Client: The target is a bacterial DUF6898 domain-containing protein, with this sequence: MTDNPLKNREVIIEFQQIGTIVRVSAMDVKTLTEAIIQGPANTPKPILERNALKKLEYTLKKKGIIPA

The starting nanobody is: QVQLVETGGGLVQPGGSLRLSCTASGFTVSDYAMNWVRQAPGKGLEWLSGISSGSGRTYYADSVKGRFTISRDNAKNTLYLQMNSLQPDDTAVYFCAKARIIIVTGNDVSLRDAYWGQGTQVTVSS

Predicted starting complex, target first:
Amino acid sequence: MTDNPLKNREVIIEFQQIGTIVRVSAMDVKTLTEAIIQGPANTPKPILERNALKKLEYTLKKKGIIPA
Amino acid sequence: QVQLVETGGGLVQPGGSLRLSCTASGFTVSDYAMNWVRQAPGKGLEWLSGISSGSGRTYYADSVKGRFTISRDNAKNTLYLQMNSLQPDDTAVYFCAKARIIIVTGNDVSLRDAYWGQGTQVTVSS
């Protein structure tokens, strides 16, 4: 259906649980651009991962690092 | 064909030092983010350090910051991990990795679209 706009970019995703909330950081390694989301700690990790990557994609597009 | 070969492991006493090497073939290490991870007996992978493509900016997990140093030698297509002040808890198989997505949860790591070698054993014991 859709291409993965981050397909050729390296990303580090870090999960940090803070009580009942998990903080998820996705960082584009080439530019060090970071996007952060939070969600309930009982959220399945693939959902948190996908949401963090989507926010990173949006941030990279807004900064002109990848095409809109 | 992409290949990564880790060397430099061995037996060392607590407080000792080792330098690990990772020689790459099939790609140029400076074109990609490169990482060191380790796996202790019976545990999952732990991400330790990374170095970015381009600028070569370095990153460290809190557990190794100040003790480990990542570097690379582009002429030799080789990644290094200098490990100082080694302790028994550092005992593990150490891997270098080229991965598109590195997922870190506490001390655990998962790699996606990854290439890595067979690893090199580091044992810290009296």
């Amino acid at each position: 259906m859709t291409d993965n706009p981050l397909k050729n970019r390296e990303v580090i995703i870090e999960f940090q649980q803070i009580g009942t909330i998990v903080r998820v950081s996705a960082m584009d390694v080439k530019t060090l651009t970071e996007a952060i989301i939070q969600g309930p700690a009982n959220t399945p990790k693939p959902i948190l991962e996908r949401n963090a990557l989507k926010k990173l994609e949006y941030t990279l597009k807004k900064k002109g690092i990848i095409p809109a | 064909q992409v290949q990564l070969v880790e060397t430099g492991g061995g037996l060392v006493q607590p407080g000792g030092s080792l330098r690990l090497s990772c020689t790459a073939s099939g790609f140029t290490v400076s074109d990609y983010a490169m990482n060191w991870v380790r796996q202790a007996p019976g545990k999952g992978l732990e991400w330790l350090s990374g170095i970015s493509s381009g600028s070569g900016r370095t990153y460290y997990a809190d557990s190794v910051k100040g003790r480990f140093t990542i570097s690379r030698d582009n002429a030799k297509n080789t990644l290094y991990l200098q490990m100082n002040s080694l302790q028994p808890d550092d005992t593990a198989v150490y891997f270098c990795a080229k991965a598109r997505i590195i997922i870190v949860t506490g001390n655990d790591v998962s790699l996606r679209d990854a290439y890595w070698g067979q690893g090199t054993q580091v044992t810290v014991s009296s």

Consultant: All structures and binding effects discussed here are inferred by computation, not observed.

Client: Numbering sequentially along each chain, what does Arg57Lys do in the binder's CDR2?

Consultant: It ranks lower than the start. Arg57 rests against the target's Leu32, whereas the lysine design cannot be placed reliably. Keeping the positive charge is apparently not enough.

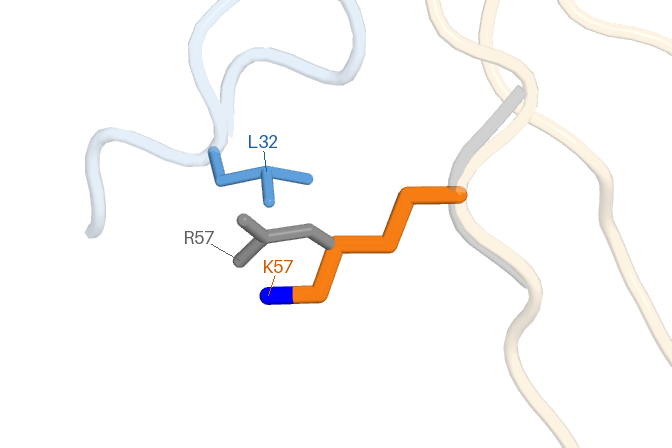
Arg57Lys is overlaid on the earlier pose near target Leu32, with the old side chain gray, the new one orange and the target blue. Dashes in these pictures mark polar contacts in a single prediction; a bond that most other predictions lack is treated as absent in the text.

Client: What about Ser52Tyr + Ser53Trp + Arg100Asp?

Consultant: By the model, this is less likely to bind than the start. The CDR2 serines only graze target Val29 and Lys30. Arg100, in CDR3, lies against target Lys7, hydrogen-bonds to the backbone of Leu6 and Lys7, and pairs its own backbone with Val11. The new design's position is uncertain, and added bulk cannot be separated from charge reversal as the cause.

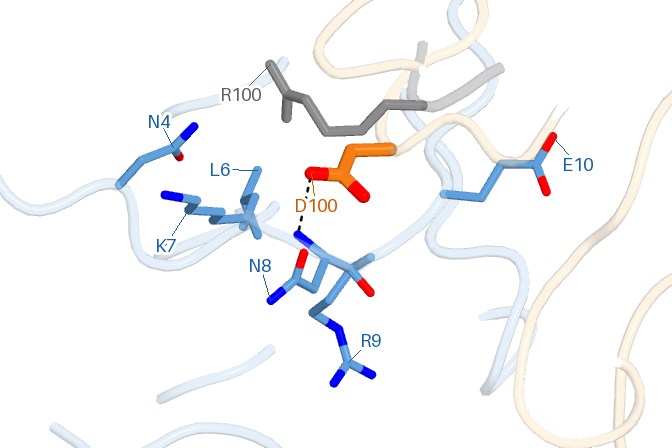
Arg100Asp is shown with target Asn4 and Leu6 through Glu10.

Client: And Ile102Thr, in CDR3?

Consultant: That change is predicted to be damaging. Ile102 forms backbone hydrogen bonds with target Val11 and Ile13, like a neighboring strand in a sheet, while its side chain meets Ile12. Threonine gives no dependable pose, perhaps because its hydroxyl suits that nonpolar neighbor poorly.

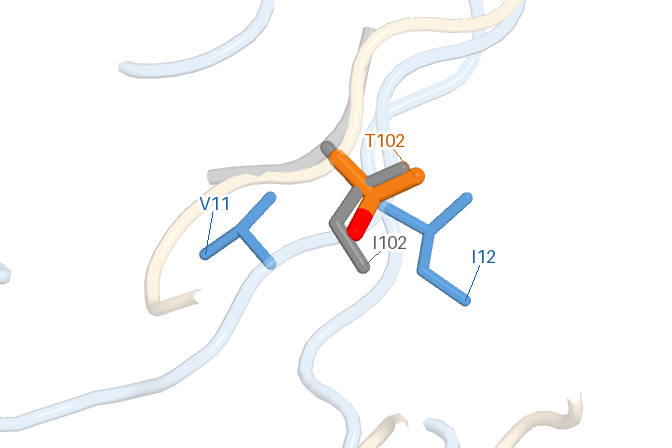
Ile102Thr appears beside target Val11 and Ile12.

Client: How does Tyr32Asn + Tyr59Leu + Gly106Lys fare?

Consultant: It ranks below the start. Tyr59 in CDR2 leans on target Met27, while Tyr32 in CDR1 and Gly106 in CDR3 just brush target Glu10 and Phe15, respectively. No clear arrangement emerges afterward, and no single change can be blamed.

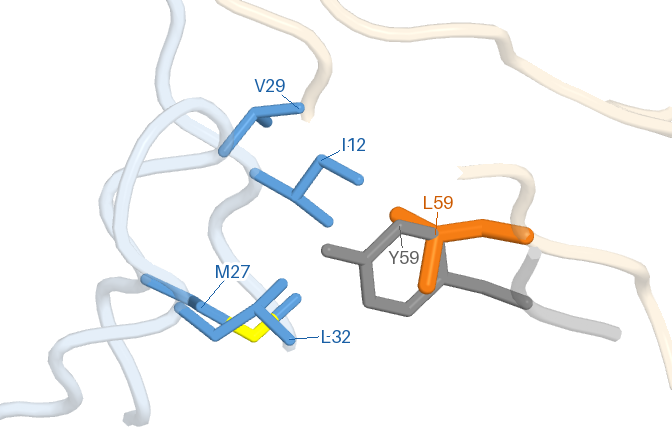
Tyr59Leu is drawn among target Ile12, Met27, Val29 and Leu32.

Client: What happens with Arg100Gly?

Consultant: Binding becomes less likely, and the model settles on no trustworthy pose. Glycine removes the side chain that reaches target Leu6 and Lys7, and its flexibility may also loosen the pairing with Val11.

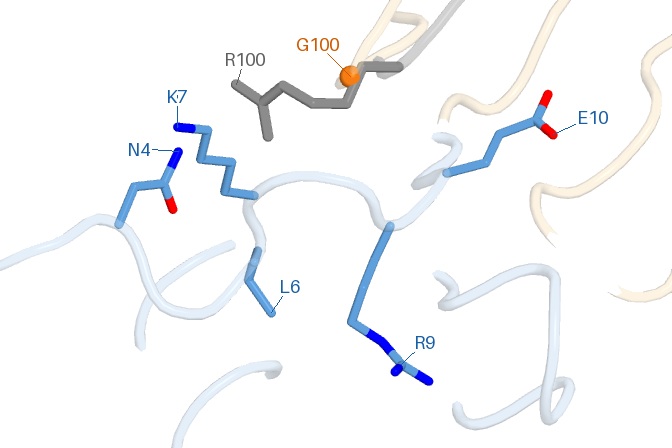
Arg100Gly is shown near target Leu6, Lys7, Arg9 and Glu10.

Client: And Arg100Glu?

Consultant: This also ranks lower than the start, with its placement unresolved. Arginine can donate hydrogen bonds to backbone carbonyls in the target's Leu6 and Lys7 loop. Glutamate's side chain cannot, which may account for the drop.

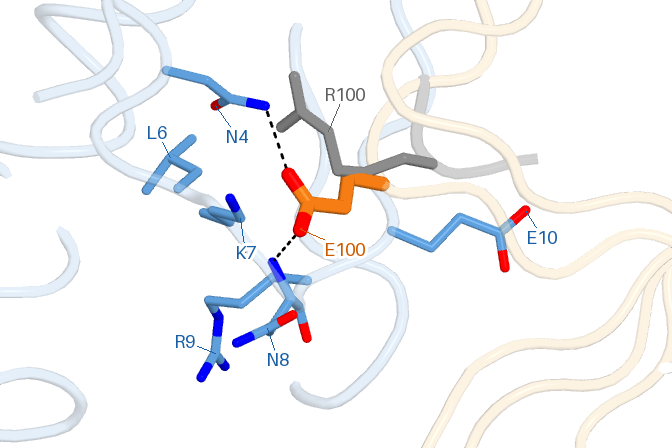
Arg100Glu appears with target Asn4 and Leu6 through Glu10.

Client: What does Val104Ile do in CDR3?

Consultant: It ranks far higher and becomes the best design so far. Both residues make backbone hydrogen bonds with target Ile13 and Phe15 and lie against Glu14. Isoleucine keeps the branched shape that favors strands, and its extra carbon may fit more snugly. The contacts alone don't explain so large a gain, and binder Thr105 even loses touch with target Phe15 and Lys45.

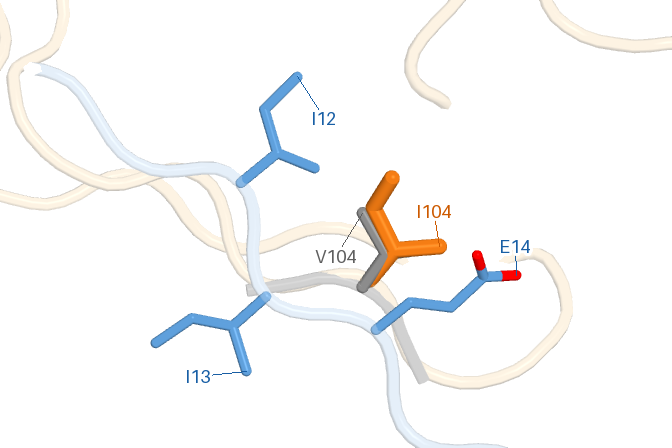
Val104Ile is drawn alongside target Ile12, Ile13 and Glu14.

Client: With Ile104 carried forward, what about Tyr59Glu?

Consultant: The prediction is that it is damaging. In this background the binder's tyrosine sits against target Val29 and Leu32, whereas glutamate holds no lasting contact. A charged group is probably a poor match for that hydrophobic patch.

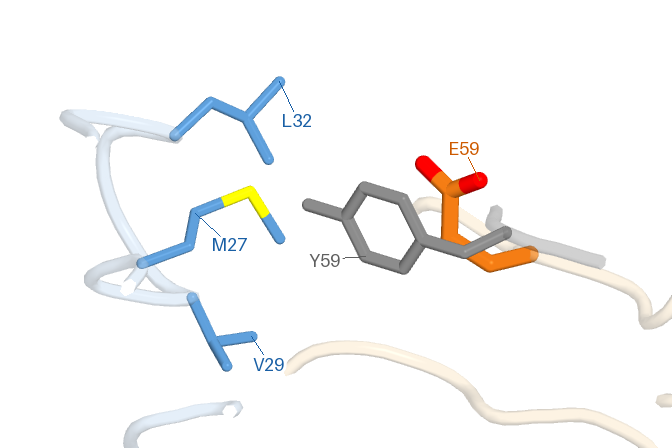
Tyr59Glu is shown with target Met27, Val29 and Leu32.

Client: How does Arg100His compare?

Consultant: It ranks lower than the best design so far. Histidine keeps the contacts with target Lys7 and Val11 and adds hydrogen bonds to the backbone of Leu6 and Arg9. Target Glu10 gains a hydrogen bond from binder Asn35 but loses one from the backbone of binder Ala33. These contacts don't explain the decline, though arginine's charge or reach may matter.

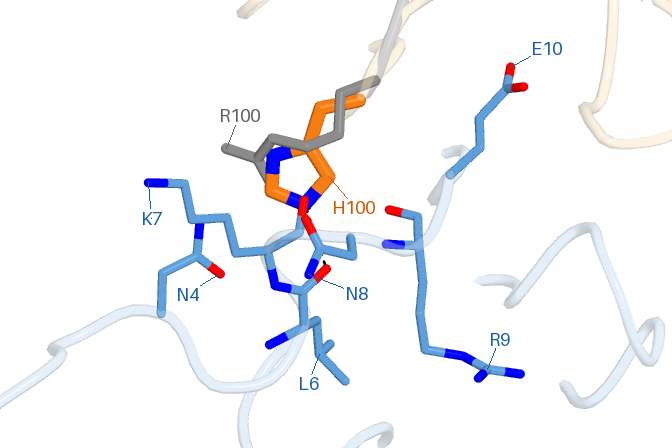
Arg100His appears beside target Asn4 and Leu6 through Glu10.

Client: And Ala33Leu, in CDR1?

Consultant: This is predicted to be advantageous, giving a new best design so far. Alanine touches target Glu10 and hydrogen-bonds to it through the backbone. Leucine does the same and also reaches target Ile12 and Val29, plausibly burying more nonpolar surface. Elsewhere, binder Ile103 picks up target Ile13 and binder Thr105 regains Lys45, while binder Tyr59 lets go of Val29.

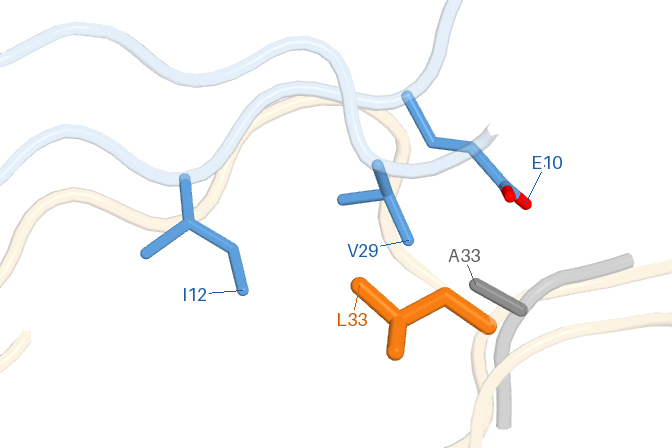
Ala33Leu is drawn with target Glu10, Ile12 and Val29.

Client: Building on Leu33 and Ile104, what does Asp31Ser + Ile102Val + Asn107Gly do?

Consultant: The design is more likely to bind, by the model, and all three changes carry forward. Binder positions 31 in CDR1 and 107 in CDR3 have no stable target contact before or after. Val102 keeps the backbone bonds to target Val11 and Ile13 but gives up the contact with Ile12. Nothing there explains the gain, and the credit belongs to the set.

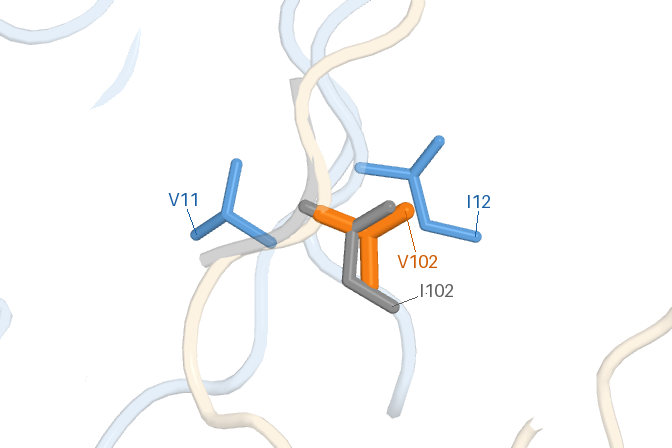
Ile102Val is shown next to target Val11 and Ile12.

Client: What about Leu33His + Ile101Val + Thr105Ser?

Consultant: It ranks far below the best design so far. His33 retains the backbone bond to target Glu10 and contact with Val29, but no longer nestles against Glu10 or Ile12. In CDR3, Ile101 presses on target Ile13, while valine only skims Val11 and Ile13. Ser105 still meets target Phe15 and trades packing against Lys45 for a hydrogen bond. Thinner hydrophobic packing overall is a plausible cause.

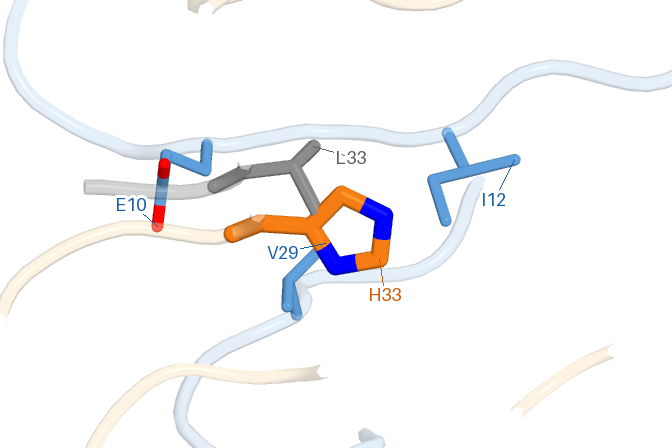
Leu33His appears among target Glu10, Ile12 and Val29.

Client: And Arg57Trp + Ile104Val + Thr105Phe?

Consultant: Together they are predicted to be severely damaging. Each position keeps its target partners: Leu32 for 57, Ile13 through Phe15 for 104, and Phe15 and Lys45 for 105. The contacts therefore offer little explanation. Valine at 104 is a suspect, given the earlier single change, but either aromatic could contribute.

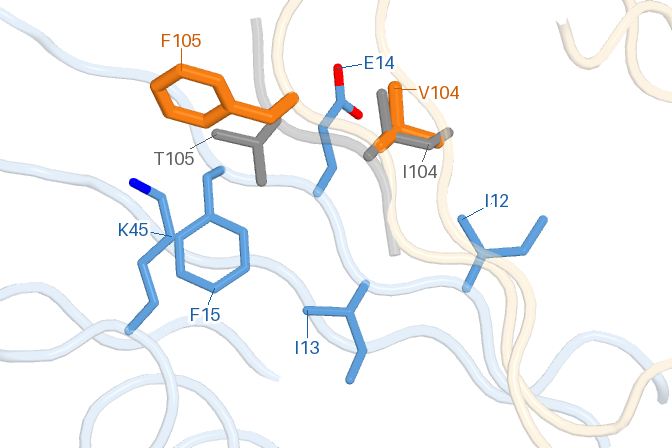
Ile104Val + Thr105Phe is shown with target Ile12 through Phe15 and Lys45.

Client: How does Leu33Phe + Tyr59Ile + Ile104Val fare?

Consultant: The model finds it much less likely to bind. Phe33 and Val104 keep their predecessors' partners, and Ile59 touches target Leu32 as well as the Met27 that tyrosine contacts. The loss isn't evident from those contacts, and with Val104 present again, it cannot be pinned on the other two changes.

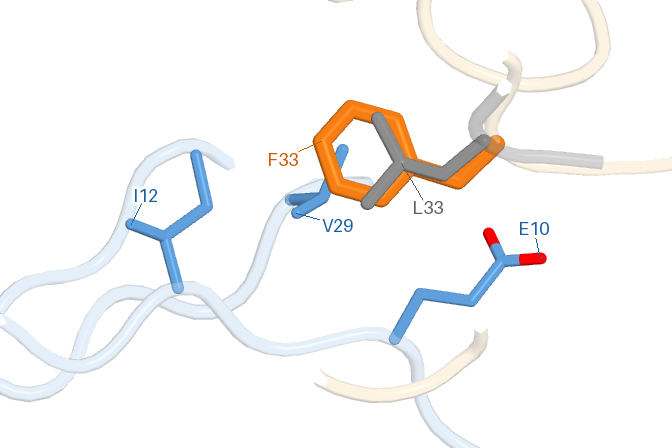
Leu33Phe is drawn near target Glu10, Ile12 and Val29.

Client: What happens with Ser53Thr + Arg100Trp + Arg112Phe?

Consultant: It ranks far lower, with no reliable bound arrangement. Binder Ser53 hardly reaches target Glu10 and Lys30, but Arg100 engages target Leu6, Lys7, Arg9 and Val11, and Arg112 in CDR3 forms a salt bridge with target Glu49. Replacing both arginines with aromatics probably sacrifices polar anchors, though each change's share is unknown.

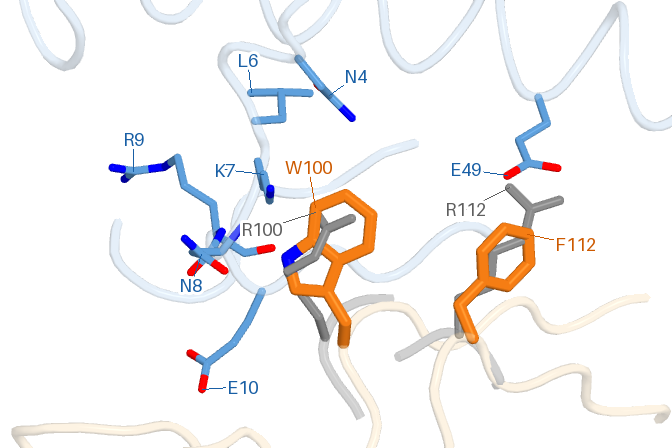
Arg100Trp + Arg112Phe appears with target Asn4, Leu6 through Glu10, and Glu49.

Client: And Leu33Tyr alone?

Consultant: That is predicted to be very damaging. Tyrosine keeps the backbone bond to target Glu10 and still touches Ile12 and Val29, but loses leucine's close fit against Glu10. The site may accommodate a branched aliphatic group better than a large, rigid ring with a polar tip.

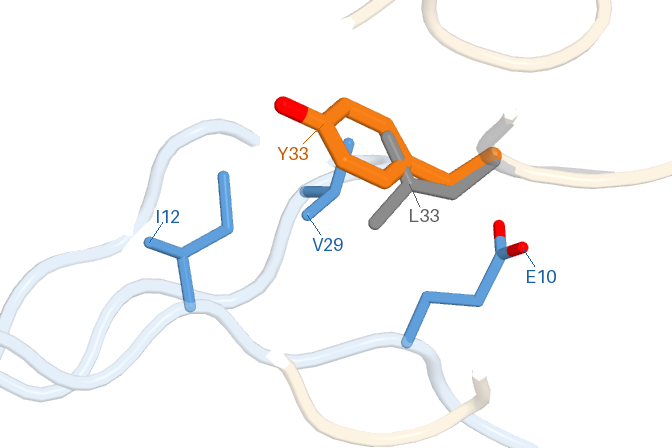
Leu33Tyr is shown beside target Glu10, Ile12 and Val29.

Client: Which design is best overall?

Consultant: The one carrying Asp31Ser + Ala33Leu + Ile102Val + Val104Ile + Asn107Gly. It ranks far higher than the start, and its interface is predicted with confidence. Its sequence is: QVQLVETGGGLVQPGGSLRLSCTASGFTVSSYLMNWVRQAPGKGLEWLSGISSGSGRTYYADSVKGRFTISRDNAKNTLYLQMNSLQPDDTAVYFCAKARIVIITGGDVSLRDAYWGQGTQVTVSS

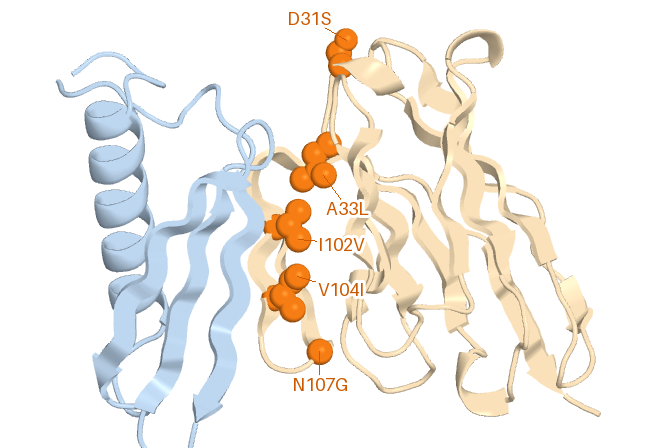
The whole final complex shows the target in pale blue, the binder in pale orange and the side chains that differ from the start as orange spheres.

Client: So what does this target want from a binder?

Consultant: The predictions favor a CDR3 that runs along the target's Val11 to Phe15 strand, with backbone hydrogen bonds from binder positions 100, 102 and 104. They strongly prefer isoleucine to valine at 104 and accept isoleucine or valine at 102. At 100, arginine outranks glycine, glutamate and histidine beside the target's Leu6 to Arg9 loop. In CDR1, they favor leucine at 33, against target Glu10, Ile12 and Val29.

The top design also keeps Ile101, Ile103 and Thr105 over the target's Ile13, Phe15 and Lys45, and Arg112 opposite its Glu49, though none of these is varied alone. In CDR2, Arg57 and Tyr59 cover target Leu32 and Met27.

The predictions argue against tyrosine at 33, lysine at 57, glutamate at 59 and threonine at 102. Other rings at 33 look doubtful too, although they appear only alongside other changes.